# Designing a minibinder for adenosylcobinamide kinase

The target is adenosylcobinamide kinase from Lachnospiraceae, an enzyme of vitamin B12 synthesis, and the sequence may cover only one domain. The site is formed mostly by helices and their neighbouring loops. The binder has 82 residues and four helices.

Target sequence: MVIYIYGAIASGKSAYAEDYVCRLGKERVYLALMQVYGEEGRKRVKKHRKMREGKKFRTVECQRPRTGMVKSSEIVLLECMSNFLANTMFQKDGIMTDRLLAVEKIQSEIFMLASECKELVIVGNDIFDDEKSYSKEVEEYILAMEELHDWLIKESQQVIEVIFGIAKIVKEKL

Starting binder: MSLVEFALEYAELVHKAYDGDEEAIDEMDELFDEQFPGETNNEVYDEIEKLEEENKNDPKVAQAIRIVKVAVLLYMIDDLLQ

Computed backbone of the complex, before any changes:
């Protein structure tokens, strides 16, 4: 079962998603997608320390999900889609310029992860409307994020948008 | 320092950061800011693309430049998410 929780930066989506996972069960995994650059890199390090110290979650750090990282009894919090896509398209030794391949690879990895755990809660970011000119590679990233967002809304059993700390149910479980 | 020397040093810091050296992240930002004072990420990206073309036949240098190129893209994405 897949739940998709998204919101803008500083929306409170991470705290909401953590509480959501805590309500679902006791065997909880915080799957932290590693990013080392800039403010996201610093955020990841700070968050990982907090999650480890809280001891409410088993923590796993990786750049992308792999088979065997989780157990069928576990409720997995995947944080986050922006890092997942960035780590897929912009690897330290290569740039994946084909947006379609990046999207398909991520979709396959999400299906794999969902099949290996009890419940998968995915945290995503809103894409901002932005009038800036970006490189072609960043424009492809934005387009891929939009495609993945639309796909997660369609494929997830529940979808929640978090706005200023308030949850809005976009899609109910059937 | 020269752009090639910067790329080689920066790439070592990236490797350390991925190996769990948390201080390397701050060192990466400091080294980058020292090399490109007052330049936008778009301006830096253009400079790095020129450097990449100039050094495409030196595998060690080309790898370091590619690492810097990726970093600039990720700094742009970091700005987008802020």
């Amino acid at each position: 079962m897949v739940i998709y929780i998204y919101g803008a930066i500083a929306s409170g989506k991470s705290a909401y998603a953590e509480d959501y996972v805590c309500r679902l069960g006791k065997e909880r995994v915080y799957l932290a997608l590693m990013q080392v650059y800039g403010e996201e890199g610093r955020k990841r390090v700070k968050k990982h320390r907090k999650m480890r110290e809280g001891k409410k979650f088993r923590t796993v750090e990786c750049q992308r999900p792999r088979t065997g990282m989780v157990k069928s009894s576990e409720i997995v919090l995947l944080e986050c889609m922006s890092n997942f896509l960035a780590n897929t398209m912009f690897q330290k030794d290569g740039i994946m310029t084909d947006r379609l391949l990046a999207v398909e690879k991520i979709q396959s990895e999400i299906f794999m992860l969902a099949s290996e755990c009890k419940e998968l809660v995915i945290v995503g970011n809103d894409i901002f409307d932005d009038e800036k000119s970006y490189s072609k590679e960043v424009e492809e990233y934005i387009l891929a994020m939009e495609e993945l967002h639309d796909w997660l809304i369609k494929e997830s059993q529940q979808v929640i948008e978090v706005i200023f700390g308030i949850a809005k149910i976009v899609k109910e479980k059937l | 320092m020269s752009l090639v020397e910067f790329a080689l040093e920066y790439a070592e810091l990236v490797h350390k950061a991925y190996d769990g050296d948390e201080e390397a992240i701050d060192e990466m930002d400091e080294l980058f800011d020292e090399q490109f004072p007052g330049e936008t990420n778009n301006e830096v990206y253009d400079e790095i693309e020129k450097l990449e073309e100039e050094n495409k036949n030196d595998p060690k240098v080309a790898q370091a430049i590619r690492i810097v190129k990726v970093a600039v893209l990720l700094y742009m994405i970091d700005d987008l998410l802020q």

All structures and binding effects here are computed, not measured. Each variant is built on and compared with the baseline, the best design so far.

## The rim near target K92 and R42

Problem: What is the predicted effect of H15Y on binding?

Solution: Neutral. Binder H15 only grazes target K92, while the larger tyrosine ring rests against it. Elsewhere, binder A17 and E22 lose contacts, including E22's salt bridge to target R49, which may offset the gain. The baseline stays.

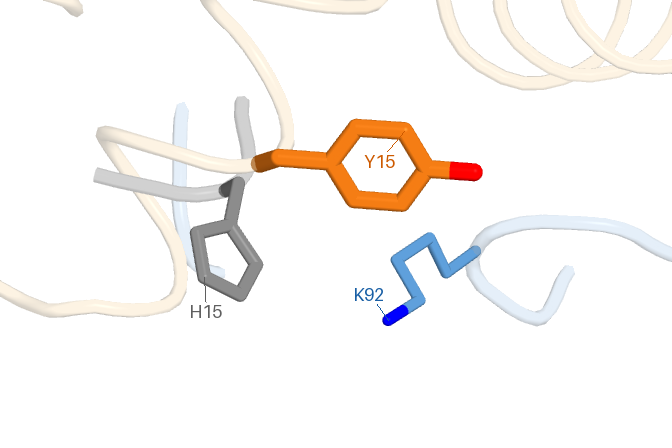
H15Y beside target K92, with the old side chain gray, the new one orange and target residues blue. The close-ups each come from a single predicted structure, whose polar contacts are dashed; the discussion ignores those that don't recur across predictions.

Problem: How would you describe the expected impact of D29E+D78A?

Solution: Negligible, most likely. The longer binder E29 keeps the salt bridge to target R42, packs against it and hydrogen-bonds to the target's E39 backbone. Binder A78 gives up aspartate's packing and its backbone bonds to target E39 and E40, but also removes a negative charge near E40. These effects may cancel, and neither edit is kept.

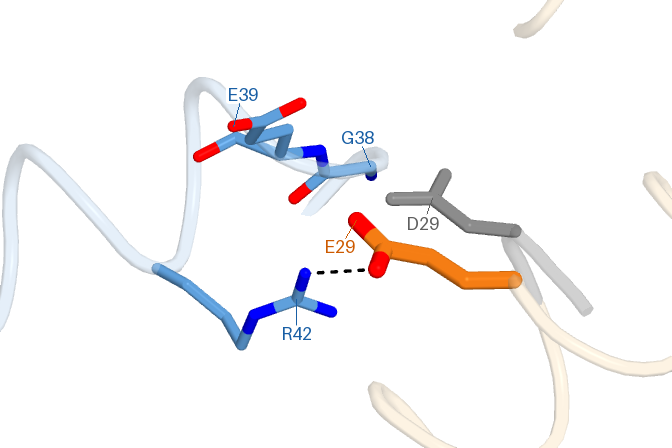
D29E with target G38, E39 and R42.

## Binder helices 3 and 4

Problem: Suppose you can only afford variants predicted to improve binding. Does A71L+L81T qualify?

Solution: It doesn't; predicted binding falls sharply. Binder position 71 touches target Y37 as either alanine or leucine. At 81, threonine keeps target S82 and gains a backbone hydrogen bond to N125, but loses leucine's contact with F128. Lost hydrophobic packing or crowding at 71 could be responsible. Both edits are dropped.

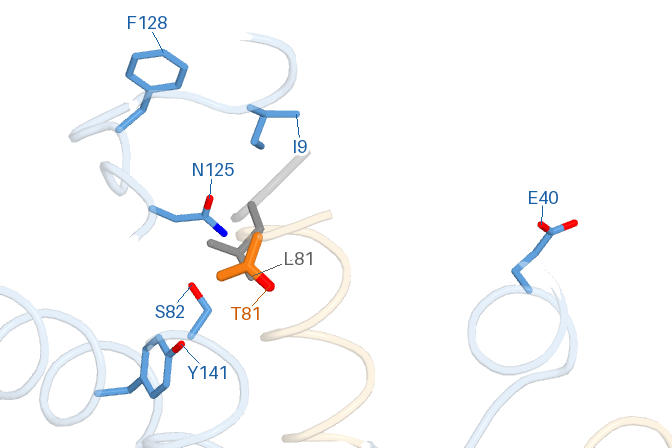
L81T with target I9, E40, S82, N125, F128 and Y141.

Problem: What happens to modelled binding when the binder carries Y45R+A71V?

Solution: It probably deteriorates a great deal. Binder Y45 lies against target S135 and hydrogen-bonds to E137, whereas arginine finds no stable partner despite that nearby acid. Binder V71 still touches target Y37. Enlarging A71 has now featured in two large losses, though never alone. The baseline stands.

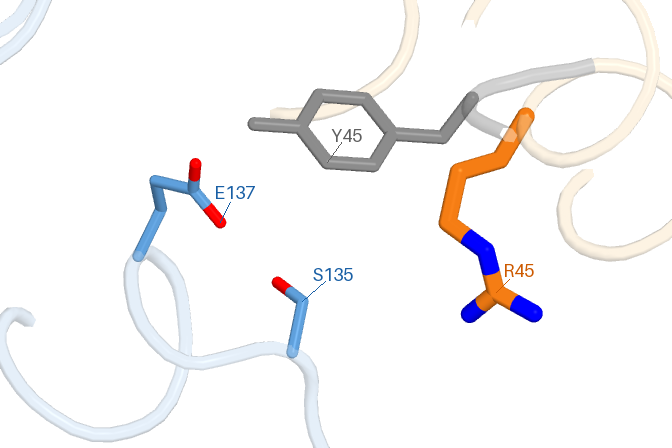
Y45R with target S135 and E137.

Problem: Is K69E+L73T predicted to bind more tightly or more loosely than the baseline?

Solution: More loosely. Binder position 69 still touches target I95, but now places a negative charge near E137. Binder L73 spans target F90, I95 and E137, while the shorter threonine reaches only F90. Repulsion and reduced packing are both plausible causes, and the pair is discarded.

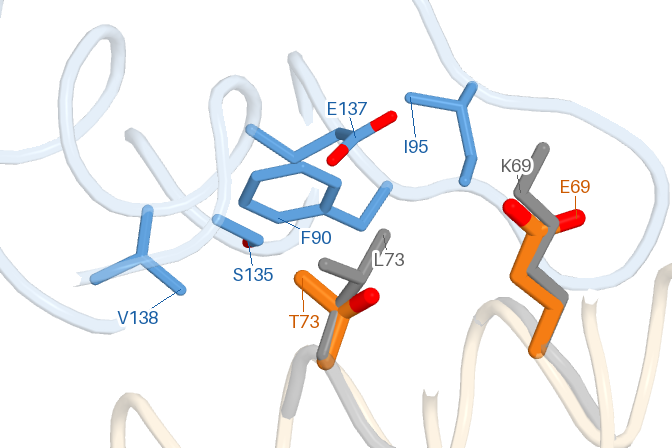
L73T and K69E with target F90, I95, S135, E137 and V138.

Problem: What effect is N42R predicted to have?

Solution: Neutral. The binder's asparagine hydrogen-bonds to the backbone of target S133, and arginine bonds to S133 and the Y134 backbone. Binder K69 also gains a salt bridge to target E137. The contacts don't explain why these additions bring no benefit. The asparagine stays.

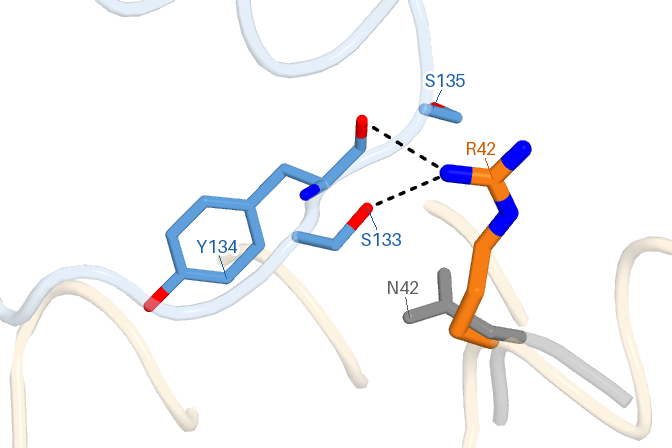
N42R with target S133, Y134 and S135.

Problem: How would you describe the expected impact of L73F+I77T?

Solution: Strongly negative, most likely. Binder F73 trades target I95 for V138 and Y141. Binder I77 contacts target F90, V138 and Y141, but threonine retains only Y141, and binder L74 also loses F90. A bulky ring next to a smaller, polar residue may fit this hydrophobic patch poorly. Neither edit survives.

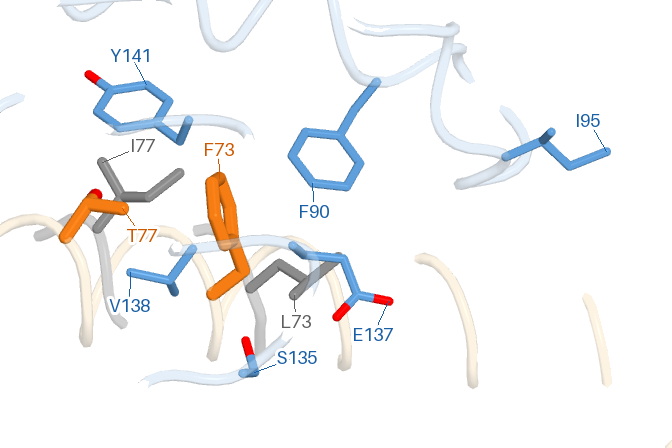
L73F and I77T with target F90, I95, S135, E137, V138 and Y141.

## The target stretch from V36 to K43

Problem: Does A17D qualify if you pay only for predicted gains?

Solution: It doesn't; predicted binding goes down. Binder A17 sits against target V36, which aspartate hardly reaches, and binder E22 loses target V45 and R49. A carboxylate is probably a poor neighbour for the nonpolar valine, so alanine stays.

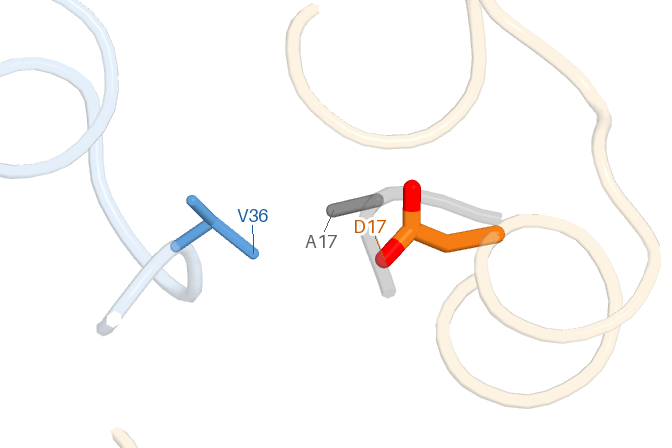
A17D beside target V36.

Problem: What happens to modelled binding with D26E+Q82N?

Solution: It probably improves. Binder D26 only brushes target R42, and E26 has no lasting contact. At the binder's C-terminus, the loosely engaged Q82 becomes an asparagine that packs against target E39 and hydrogen-bonds to E40 and K43. The shorter amide seems better placed, although the edits are not tested separately. Both enter the baseline.

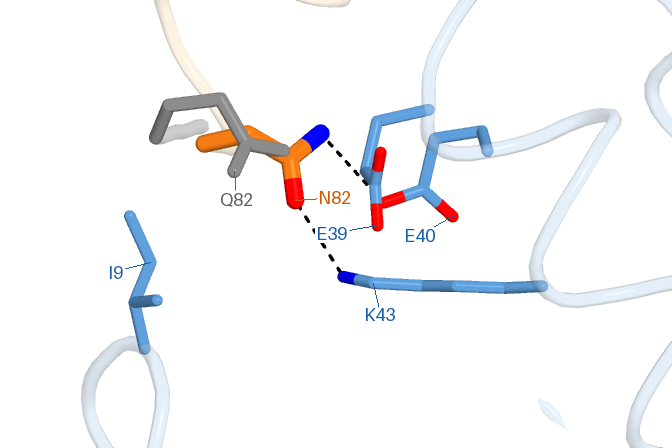
Q82N with target I9, E39, E40 and K43.

Problem: Is M28R+D78N expected to bind more tightly or more loosely than this new baseline?

Solution: More loosely. Binder M28 packs against target V36 and Y37; arginine keeps Y37 but swaps the V36 packing for a backbone hydrogen bond. Binder N78 loses aspartate's hold on target G38, E39 and E40. Since the earlier variant containing D78A holds level, suspicion leans toward position 28. The pair is set aside.

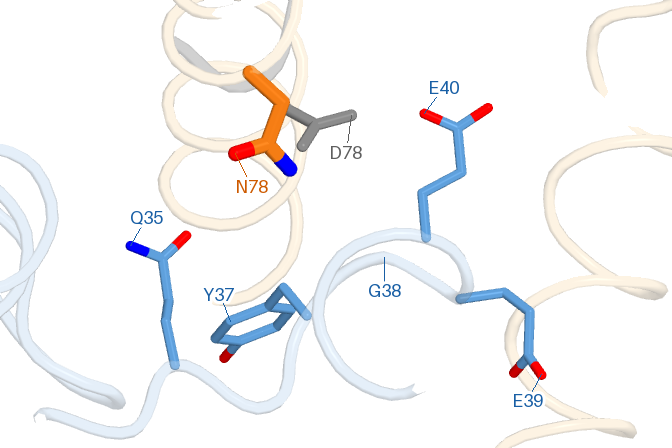
D78N with target Q35, Y37, G38, E39 and E40.

## Around target Y37, F90 and D93

Problem: What is the predicted effect of R66K?

Solution: Neutral. In this baseline, binder R66 makes only glancing contact with target D93, as does lysine. The charge is conserved and little seems to be at stake. R66 stays.

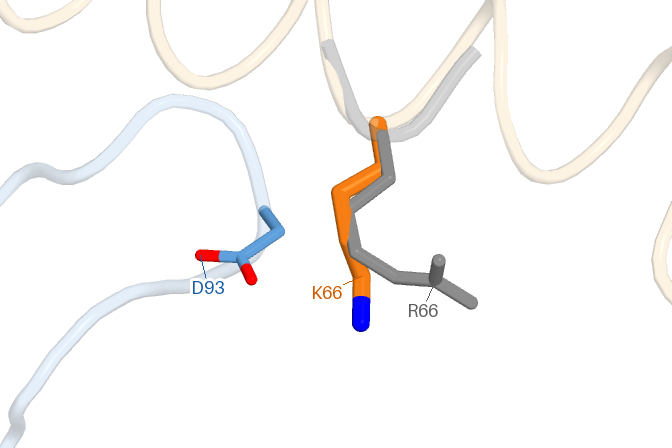
R66K beside target D93.

Problem: How would you describe the expected impact of M28K+D29G?

Solution: Negative, most likely. Binder K28 touches target Y37 and bonds to its backbone, but loses V36. Binder G29 forfeits the salt bridge to target R42 and a hydrogen bond to the G38 backbone, and glycine also tends to destabilize helices. Either edit could contribute, and neither is kept.

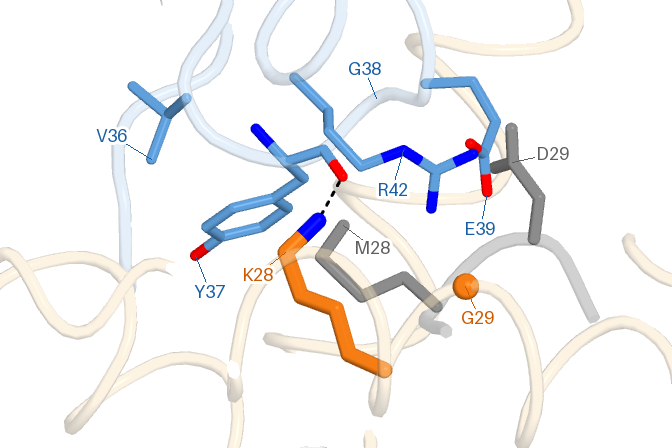
M28K and D29G with target V36, Y37, G38, E39 and R42.

Problem: With a budget for predicted gains only, does A17E+Y18A qualify?

Solution: It doesn't; predicted binding drops. Binder E17 maintains contact with target V36, though it again puts an acid there. The ring of binder Y18 spans target V36, Y37, Q63 and K92, and alanine holds none of them. That lost surface is a likely cause, but it is not isolated. The baseline is unchanged.

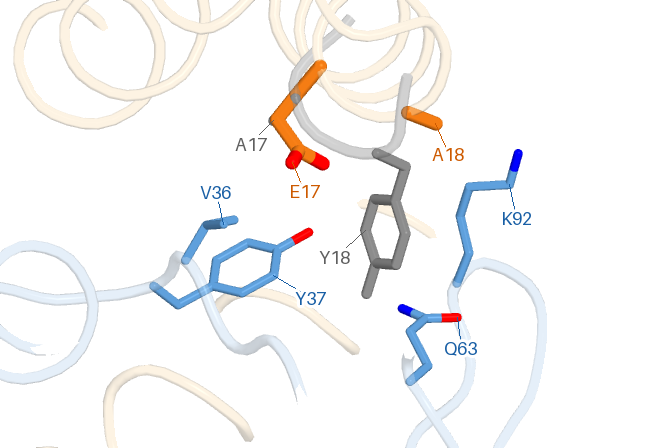
Y18A and A17E with target V36, Y37, Q63 and K92.

Problem: What happens to modelled binding when the binder carries L74M?

Solution: It probably improves. Binder L74 touches target Y37 and F90, and methionine keeps both while reaching A86. Its longer, unbranched chain plausibly fills this nonpolar space better. Binder Y18 also gains a hydrogen bond to target Y37, and binder E26 now meets target R42. L74M joins the baseline.

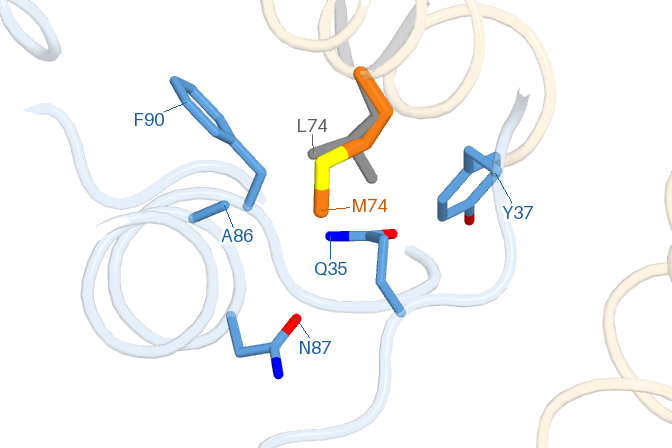
L74M with target Q35, Y37, A86, N87 and F90.

Problem: Is M28R alone predicted to bind more tightly or more loosely than the baseline?

Solution: More loosely. Arginine again keeps target Y37 and replaces methionine's packing against V36 with a backbone hydrogen bond. Binder A17 and Y18 lose V36 too. Together with the earlier arginine and lysine variants, this suggests that V36 prefers nonpolar cover. M28 stays.

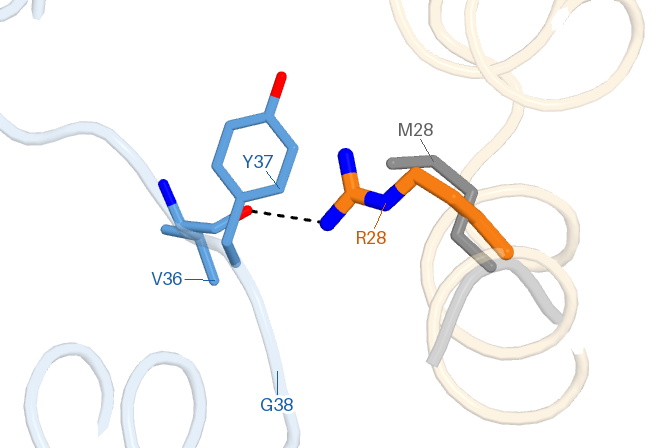
M28R with target V36, Y37 and G38, the old binder laid onto the new pose.

## The whole interface

The best design carries D26E+L74M+Q82N. It is predicted to bind far better than the start, with a confidently modelled interface.

Final binder: MSLVEFALEYAELVHKAYDGDEEAIEEMDELFDEQFPGETNNEVYDEIEKLEEENKNDPKVAQAIRIVKVAVLMYMIDDLLN

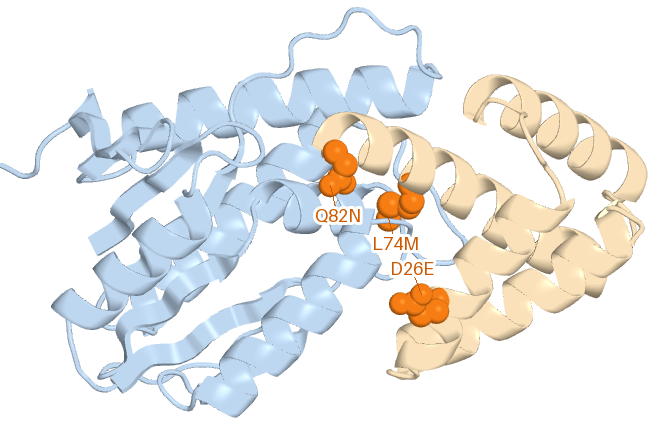
The final complex, with the target pale blue, the binder pale orange and side chains that differ from the start as orange spheres.

The predictions favor a nonpolar face on binder helix 4: methionine at 74 against target Y37, A86 and F90, with L73 and I77 on F90 and L81 on F128. Target V36 and Y37 are best covered by binder A17, Y18 and M28, with a small A71 beside Y37.

Around that core, they favor an acid at binder 29 for target R42, tyrosine at 45 for target E137, and asparagine at 82, tested only with E26, for target E40 and K43. The edits at binder 15, 42 and 66 make little predicted difference.

The clearest things to avoid are aspartate at binder 17 and arginine at 28, both charges beside target V36. Paired edits also caution against threonine at 73, 77 or 81, extra bulk at 71 or 73, an acid at 69, glycine at 29, and removing either tyrosine at 18 or 45.